Interface edits in an antibody Fv directed at a PqqD family protein

The target was a PqqD family protein from an Alphaproteobacteria bacterium: MALLRRNPDMTVTTLEDGTFVVDPSTQAIFYLDTLAGGVWTALAEPMSAADLEALLLDAFPDRPRDTIIADLTALLRSMTERGLLLTSSD

The starting binder was an antibody Fv with a heavy chain (HC) and a light chain (LC): VH: QVQLQESGPGLVAPSQSLSITCTVSGFSLTNHDVNWVRQPPGKGLEWLGMIDYDGDTAYNSALKSRLSISKDNSKSQVFLKMNSLHTDDTARYYCARDILADLEYWGQGTTVTVSS VL: DIVLTQSPASLSASVGETVTITCRASGNINFELAWYQQKQGKSPQLLVYYADKLADGVPSRFSGSGSGTQYSLKINSLQPDDFGSYYCQHESDYTLTFGGGTKLEIK

Folding the sequences together gives this model.
């Protein structure tokens, strides 16, 4: 199963109103909301998408499961599209 | 804006080698994976292989002995090489960027005809 | 290795009809299936990912469904622009597999 990981080239800045990730090659800035920040934090070590899903379902037992799954699916696609997350063939 | 463009020889003789270049823009090859797909005339899509952001490769097992994928990150180019060509290798060849194994951005493709 | 079998191989339908194309996997693929549309003379375009999620810009008359080994693409209210070929695709261990395709012709 493929592992997701943080792109190590990104610079992280935590400010009063949230966490920002900067791509130093383009100077693009990405704000991480609560869910994205949680995913970023969980990926301090590589994890599969299935493991991330299980982690978030356990962390948010009061929220609808279908909503968490849909939001995570969209978020992982967006973060990968922007180069914040990488996938490894190994 | 994300773009991929294939460039190939057009016509190649059997038993020779095919070399196709995919030039990308709007993204970095150090952050994304690129796949190669071909389509013989009037037939379906066939995945050939991929190269990941870190330079590791995977290949279609039926074609692996004849395929080589490489890249030059600084030139924004991905290369496909196929040896020992047959007329059955006549196809349109595409490169495509994947997002979590889904091929969201495709080049226009380049036609390669293998004929004596 | 997972094999994807599409049916039907070809289909003719009229504008306004609803059509369904199926993709059967040789093993459980747990929603890891994408659908592509290829109009004649053009590159393929992603329509659906993760079995039922629409790609950006895809009209809501397209919908994906299924689970386990059985998946479907449904096109409601068929438009003239919908003709072409449709392919399902799965990924396992960084290798991609396409179904054999379904050619949709408008009557």
């Amino acid at each position: 199963m493929a592992l997701l990981r943080r792109n190590p080239d990104m610079t992280v800045t935590t400010l009063e109103d949230g966490t920002f990730v900067v791509d130093p090659s383009t100077q693009a800035i990405f704000y991480l909301d609560t869910l994205a920040g949680g995913v970023w934090t969980a990926l301090a070590e590589p994890m599969s998408a299935a493991d991330l899903e299980a982690l978030l379902l356990d962390a948010f037992p009061d929220r609808p499961r279908d909503t968490i799954i849909a939001d995570l699916t969209a978020l992982l696609r967006s973060m990968t599209e922007r180069g914040l997350l990488l996938t490894s063939s190994d | 804006q994300v773009q991929l463009q294939e460039s190939g020889p057009g016509l190649v003789a059997p038993s020779q080698s095919l070399s196709i270049t995919c030039t990308v823009s709007g993204f970095s090859l150090t952050n994304h994976d690129v796949n190669w797909v071909r389509q013989p005339p009037g037939k379906g899509l066939e995945w050939l292989g991929m190269i990941d952001y870190d330079g590791d490769t995977a290949y279609n097992s039926a074609l692996k002995s004849r395929l080589s994928i490489s890249k030059d990150n600084s030139k924004s180019q991905v290369f496909l090489k196929m040896n020992s060509l047959h007329t059955d290798d006549t196809a349109r060849y595409y490169c495509a960027r994947d997002i979590l194994a889904d091929l969201e951005y495709w080049g226009q493709g380049t036609t390669v005809t293998v004929s004596s | 290795d997972i094999v994807l079998t599409q049916s039907p191989a070809s289909l003719s339908a009229s504008v306004g009809e609803t059509v369904t194309i199926t993709c059967r996997a040789s093993g459980n693929i747990n929603f890891e299936l994408a659908w592509y549309q290829q109009k004649q003379g053009k590159s393929p375009q992603l329509l659906v990912y993760y079995a039922d999620k629409l790609a950006d810009g895809v009209p809501s008359r397209f919908s994906g469904s299924g689970s386990g080994t059985q998946y479907s693409l449904k096109i409601n209210s068929l438009q003239p622009d919908d003709f072409g070929s449709y392919y399902c695709q799965h990924e396992s261990d960084y290798t991609l597999t396409f179904g054999g395709g379904t050619k949709l012709e408008i009557k």

The site comprised a helical surface (E53 and residues from I69 to E81), strand residues (A2, L4, R5 and L86 to S89) and the loop residues M1, N7 and D90. Binder residues are marked HC or LC and numbered sequentially along each chain, not by an antibody scheme; unmarked residues belong to the target. All structures and binding outcomes here came from computation, and none was measured. Each candidate was built on, and compared with, the best design so far, termed the incumbent.

The first candidate carried HC D33N in CDR-H1, where the aspartate formed a hydrogen bond with target T87. The prediction was that this edit left affinity higher, and it was kept. The asparagine retained that bond and also engaged the T87 backbone, while HC Y53 gained contact with S88 and LC Y94 with T87. An amide can donate hydrogen bonds as well as accept them, which probably suited this strand better than a carboxylate did.

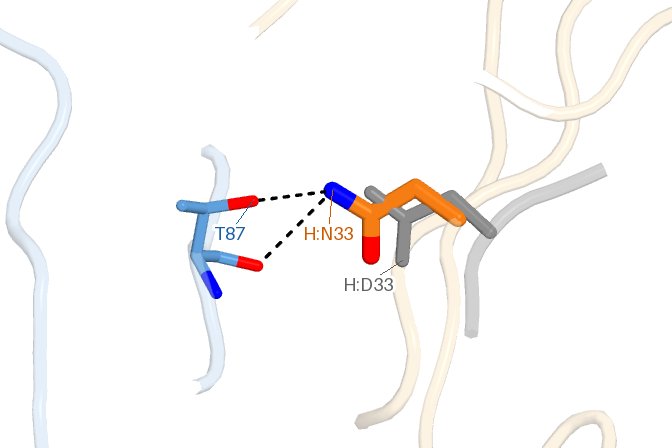
HC D33N beside target T87, with the old side chain in gray, the new one in orange and the target in blue. Throughout, dashed lines are the polar contacts of just the one model drawn; the description keeps to bonds found in a majority of the models.

HC L100Q altered a CDR-H3 leucine that lay against the target helix at L76, R77 and T80. With this edit, predicted binding came out weaker than for the incumbent. The glutamine touched L4, L76 and T80 and hydrogen-bonded to T80 and the L76 backbone, but it left R77, and LC Y94 lost its bond to the S88 backbone. The new bonds may not have repaid the cost of removing an amide from water among leucines.

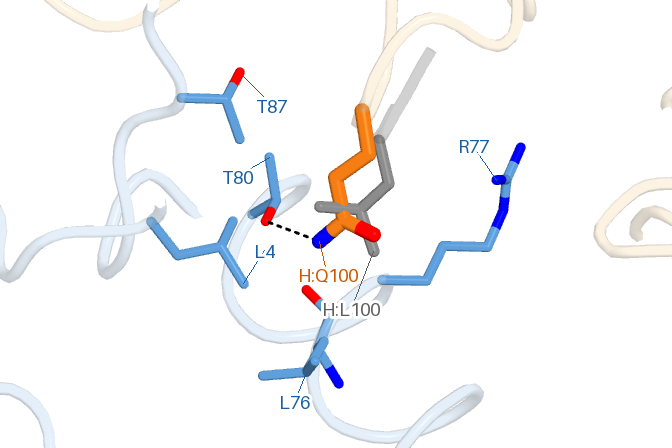
HC L100Q with target L4, L76, R77, T80 and T87.

HC L100I replaced the same leucine with its beta-branched isomer. Once this edit was made, the Fv was expected to bind as before, so the incumbent stayed. The isoleucine preserved the helix contacts and also reached L4. A nonpolar side chain of equal size appeared to be tolerated, although the added contact brought no clear gain.

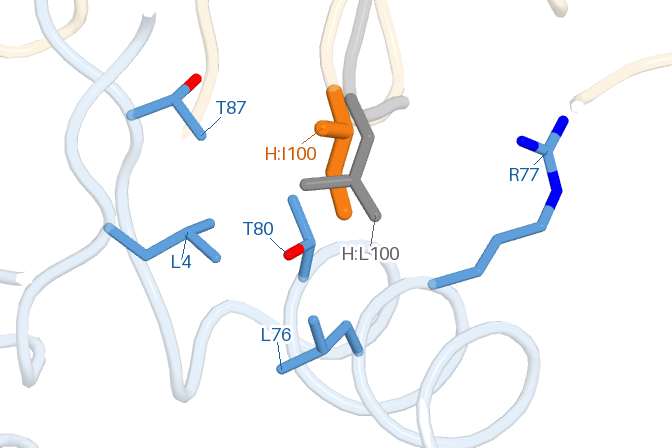
HC L100I among target L4, L76, R77, T80 and T87.

HC L100N/Y105H changed that leucine together with a CDR-H3 tyrosine that rested on target E81 and hydrogen-bonded to it. For this pair, computed binding suffered greatly. The asparagine bonded to T80, T87 and the L76 backbone, but its packing shrank to T80. The histidine made no lasting contact, and HC N33 lost a bond to T87. Poorer nonpolar packing and the release of E81 could both have contributed, and neither edit was tested alone.

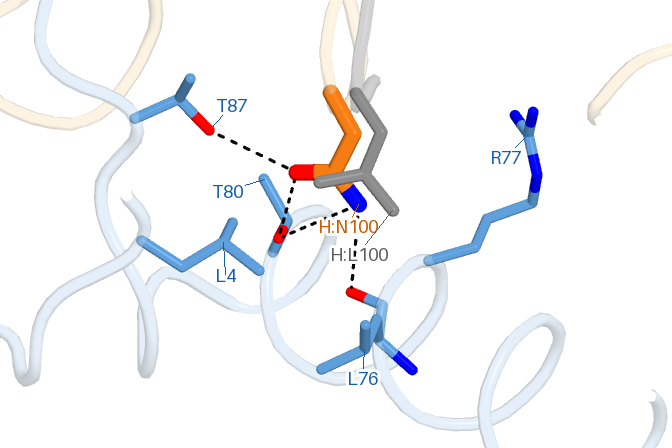
HC L100N with target L4, L76, R77, T80 and T87.

LC Y94E replaced a CDR-L3 tyrosine that lay across target A2, T87, S88 and S89 and bonded to the S88 backbone. From the model, it seemed that the edit left affinity where it was, and it was not retained. The glutamate touched only S89 and sat near the similarly charged D90. The contacts did not explain why these changes cost so little.

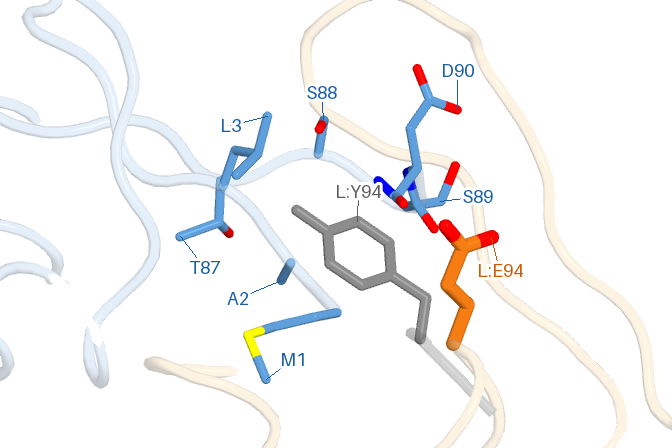
LC Y94E with target M1 to L3 and T87 to D90.

LC Y94Q put a neutral amide in place of the same tyrosine. Modelled binding came out about equal to that of the incumbent, which remained in place. The glutamine leaned on S89 and bonded to its backbone, giving up the rest of the ring's footprint. Together with the glutamate result, this suggested that the tyrosine's broad contact provided little net benefit.

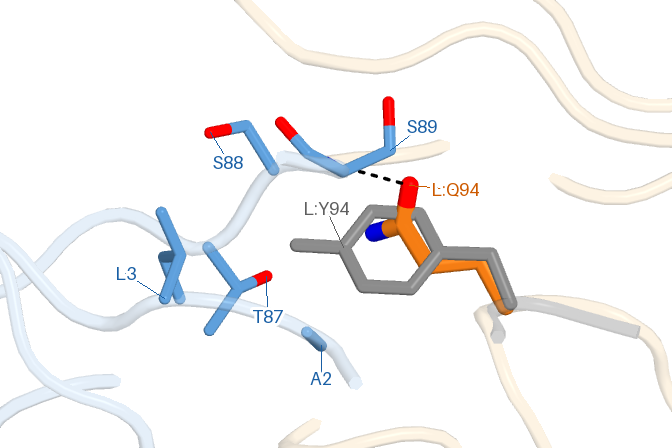
LC Y94Q with target A2, L3 and T87 to S89.

HC Y53H/LC Y49K exchanged a CDR-H2 tyrosine lying along target L86, T87 and S88 and a framework tyrosine set against T73 and R77. Once both edits were in, the Fv was predicted to bind far more loosely. The histidine still touched L86 and bonded to S88 and the T87 backbone, while the lysine lost T73 and brought a positive charge up to R77. Packing of HC H32 with E81 and of LC Y94 with T87 also disappeared. Charge repulsion and reduced aromatic surface were plausible causes, but their shares could not be separated.

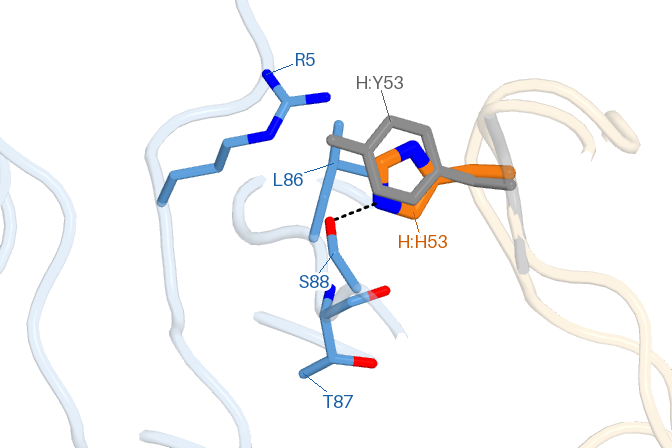
HC Y53H with target R5, L86, T87 and S88.

LC K53P changed a CDR-L2 lysine in contact with target A70. Computed binding was essentially unaffected, and the lysine stayed. The proline had no persistent contact with the target, and LC Y94 traded T87 for D90. The lysine's contact with A70 therefore seemed to be worth little.

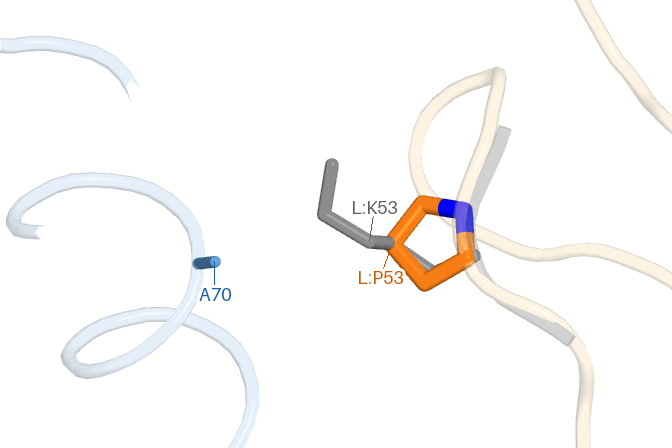
LC K53P near target A70.

LC Y50G removed a CDR-L2 side chain that hydrogen-bonded to target E53 and touched I69. The calculation indicated that affinity remained about where it was, and the edit was set aside. The glycine did not engage the target, although LC K53 picked up T73. Either this patch contributed little or the neighboring contact made up for the loss.

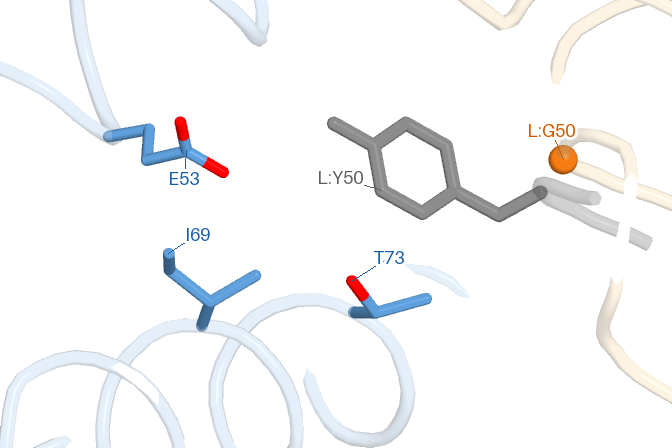
LC Y50G with target E53, I69 and T73.

LC E91S shortened a CDR-L3 glutamate that only grazed target A2. With serine, predicted binding came out level with the incumbent, which was retained. The serine held no stable contact. Nearby, LC D93 gained contact with M1 and a bond to the A2 backbone, while LC Y94 lost its bond to the S88 backbone, shifts that may have offset one another.

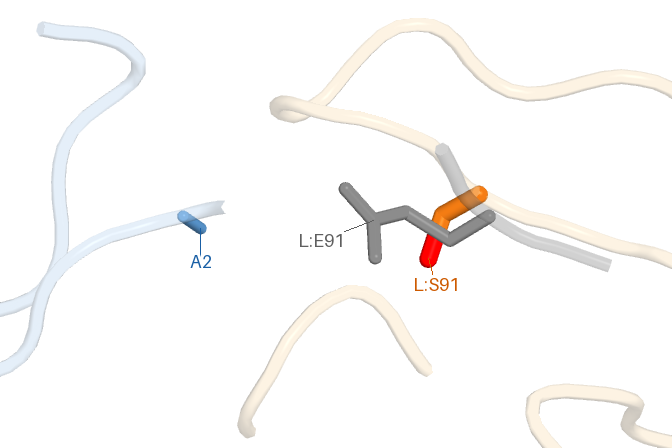
LC E91S near target A2.

HC L100I/LC K53Q revisited the leucine against target L76, R77 and T80 and the lysine against A70. With both edits installed, the Fv was predicted to bind more tightly, and this candidate became the incumbent. The isoleucine again added L4, and the glutamine stayed on A70. Because HC L100I alone had made no clear difference, the gain presumably came from LC K53Q or from the combination. Removing a positive charge beside the helix bearing R77 might have helped, but the contacts did not establish a cause.

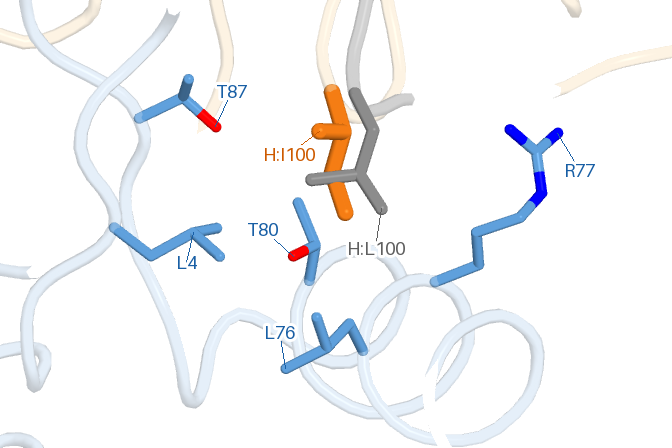
HC L100I, from the paired edit, with target L4, L76, R77, T80 and T87.

LC D93N neutralized a CDR-L3 aspartate that just brushed target M1. For this edit, modelled binding was unaffected, and the aspartate was kept. The asparagine was equally marginal to the interface, which probably accounted for the result. Elsewhere, HC D52 gained a bond to the S89 backbone and LC Y94 reached D90, without evident benefit.

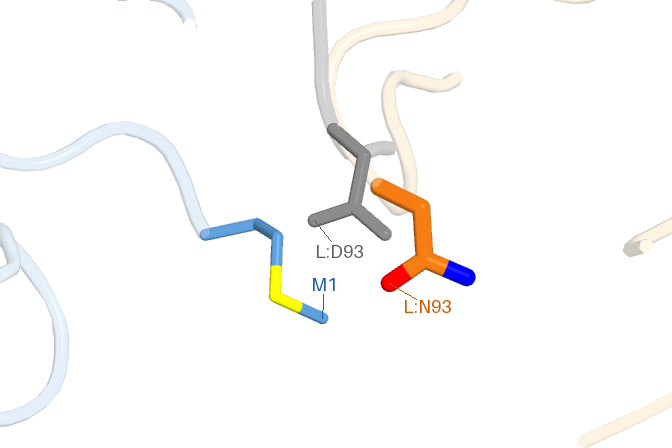
LC D93N near target M1.

HC Y53L put an aliphatic side chain in place of the tyrosine along target L86, T87 and S88. It appeared from the prediction that this left affinity lower, and the edit was dropped. The leucine kept L86 and S88 but lost T87. HC N31 gained contact with L86, HC D52 a hydrogen bond to S89 and HC D54 a salt bridge to R5, yet these did not compensate. The broad, flat tyrosine ring probably covered the strand better.

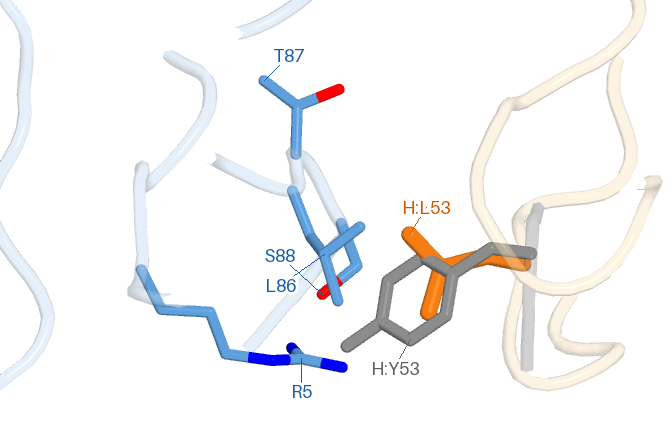
HC Y53L with target R5, L86, T87 and S88.

LC Y94M returned to the CDR-L3 tyrosine, which now touched target A2, S88 and S89 and bonded to the backbone of both serines. With methionine, computed binding came out stronger than for the incumbent, and the edit was carried forward. The methionine kept the packing without the hydrogen bonds. HC Y53 left S88 and bonded to R5, HC I100 reached T87, and LC D93 met S89. Close approaches between like charges, HC D56 with D90 and HC E104 with E81, also vanished. A flexible nonpolar chain may have let the interface settle while preserving the A2 and S88 contacts that glutamate and glutamine had given up.

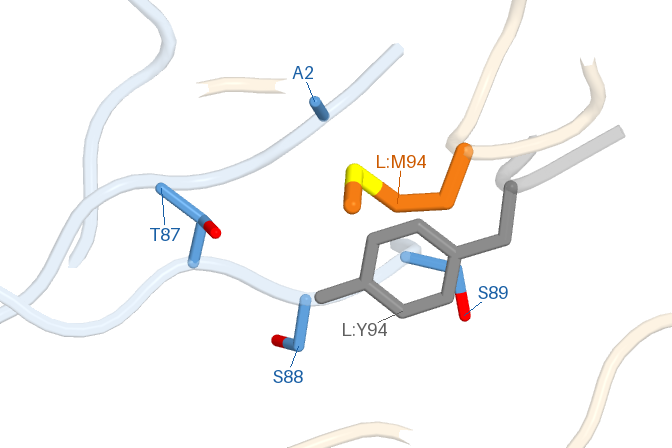
LC Y94M with target A2, T87, S88 and S89.

LC D93N was then made on this incumbent, in which the aspartate lay against target M1, S89 and D90 and bonded to the backbones of M1 and D90. With the asparagine in place, the Fv was expected to bind as before, so nothing was carried forward. The backbone bonds persisted, and packing against D90 gave way to a further hydrogen bond with it. Charge at this position seemed unimportant, perhaps because chain ends tend to be mobile and exposed to water.

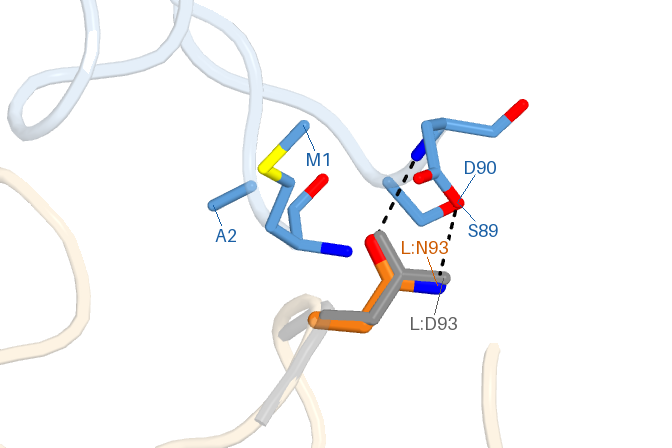
LC D93N with target M1, A2, S89 and D90.

LC Y50H placed a smaller ring where the tyrosine bonded to target E53 and rested against I69 and T73. Predicted binding was essentially unaffected, and the incumbent stood. The histidine touched only T73. As with glycine at this position, the contacts with E53 and I69 appeared dispensable.

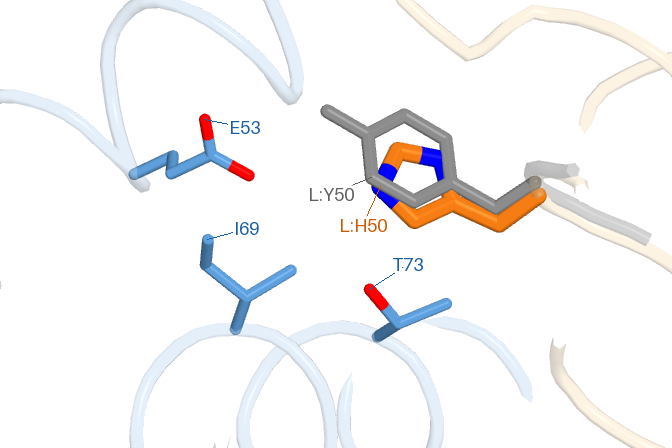
LC Y50H with target E53, I69 and T73.

The best design overall carried HC D33N/L100I and LC K53Q/Y94M. Its interface was modelled with confidence, and its predicted binding was far stronger than that of the starting Fv. Its sequence was: VH: QVQLQESGPGLVAPSQSLSITCTVSGFSLTNHNVNWVRQPPGKGLEWLGMIDYDGDTAYNSALKSRLSISKDNSKSQVFLKMNSLHTDDTARYYCARDIIADLEYWGQGTTVTVSS VL: DIVLTQSPASLSASVGETVTITCRASGNINFELAWYQQKQGKSPQLLVYYADQLADGVPSRFSGSGSGTQYSLKINSLQPDDFGSYYCQHESDMTLTFGGGTKLEIK

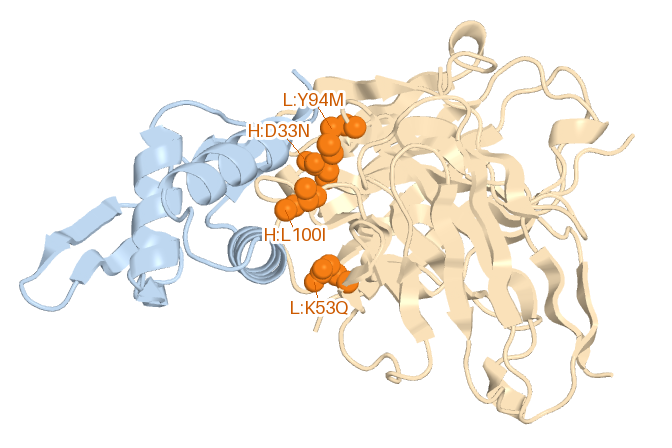
The whole final complex, with the target in pale blue, the binder in pale orange and the side chains that differ from the start as orange spheres.

Taken together, the predictions favored a binder that held both the target helix from L76 to E81 and the strand from L86 to S89. On the helix, they favored a branched nonpolar residue at HC 100, either leucine or isoleucine, next to HC I99. The best design also met R77 with HC D102, HC E104 and the ring of LC Y49, and met E81 with HC R97 and HC Y105. Those salt bridges were never edited, and the two tyrosines were changed only in paired edits, so their individual importance remained an inference. Along the strand, the predictions preferred an amide at HC 33 able to bond to the T87 backbone, tyrosine at HC 53 and methionine at LC 94. Glutamine at LC 53 was favored in company with HC I100, while LC 50, LC 91 and LC 93 tolerated the substitutions tried.

The predictions argued against polar amides at HC 100 and smaller replacements for HC Y53 and, less certainly, against losing HC Y105 or setting a positive charge beside target R77. Extra hydrogen bonds were a poor guide to predicted affinity when they came at the expense of nonpolar packing in the core of the site.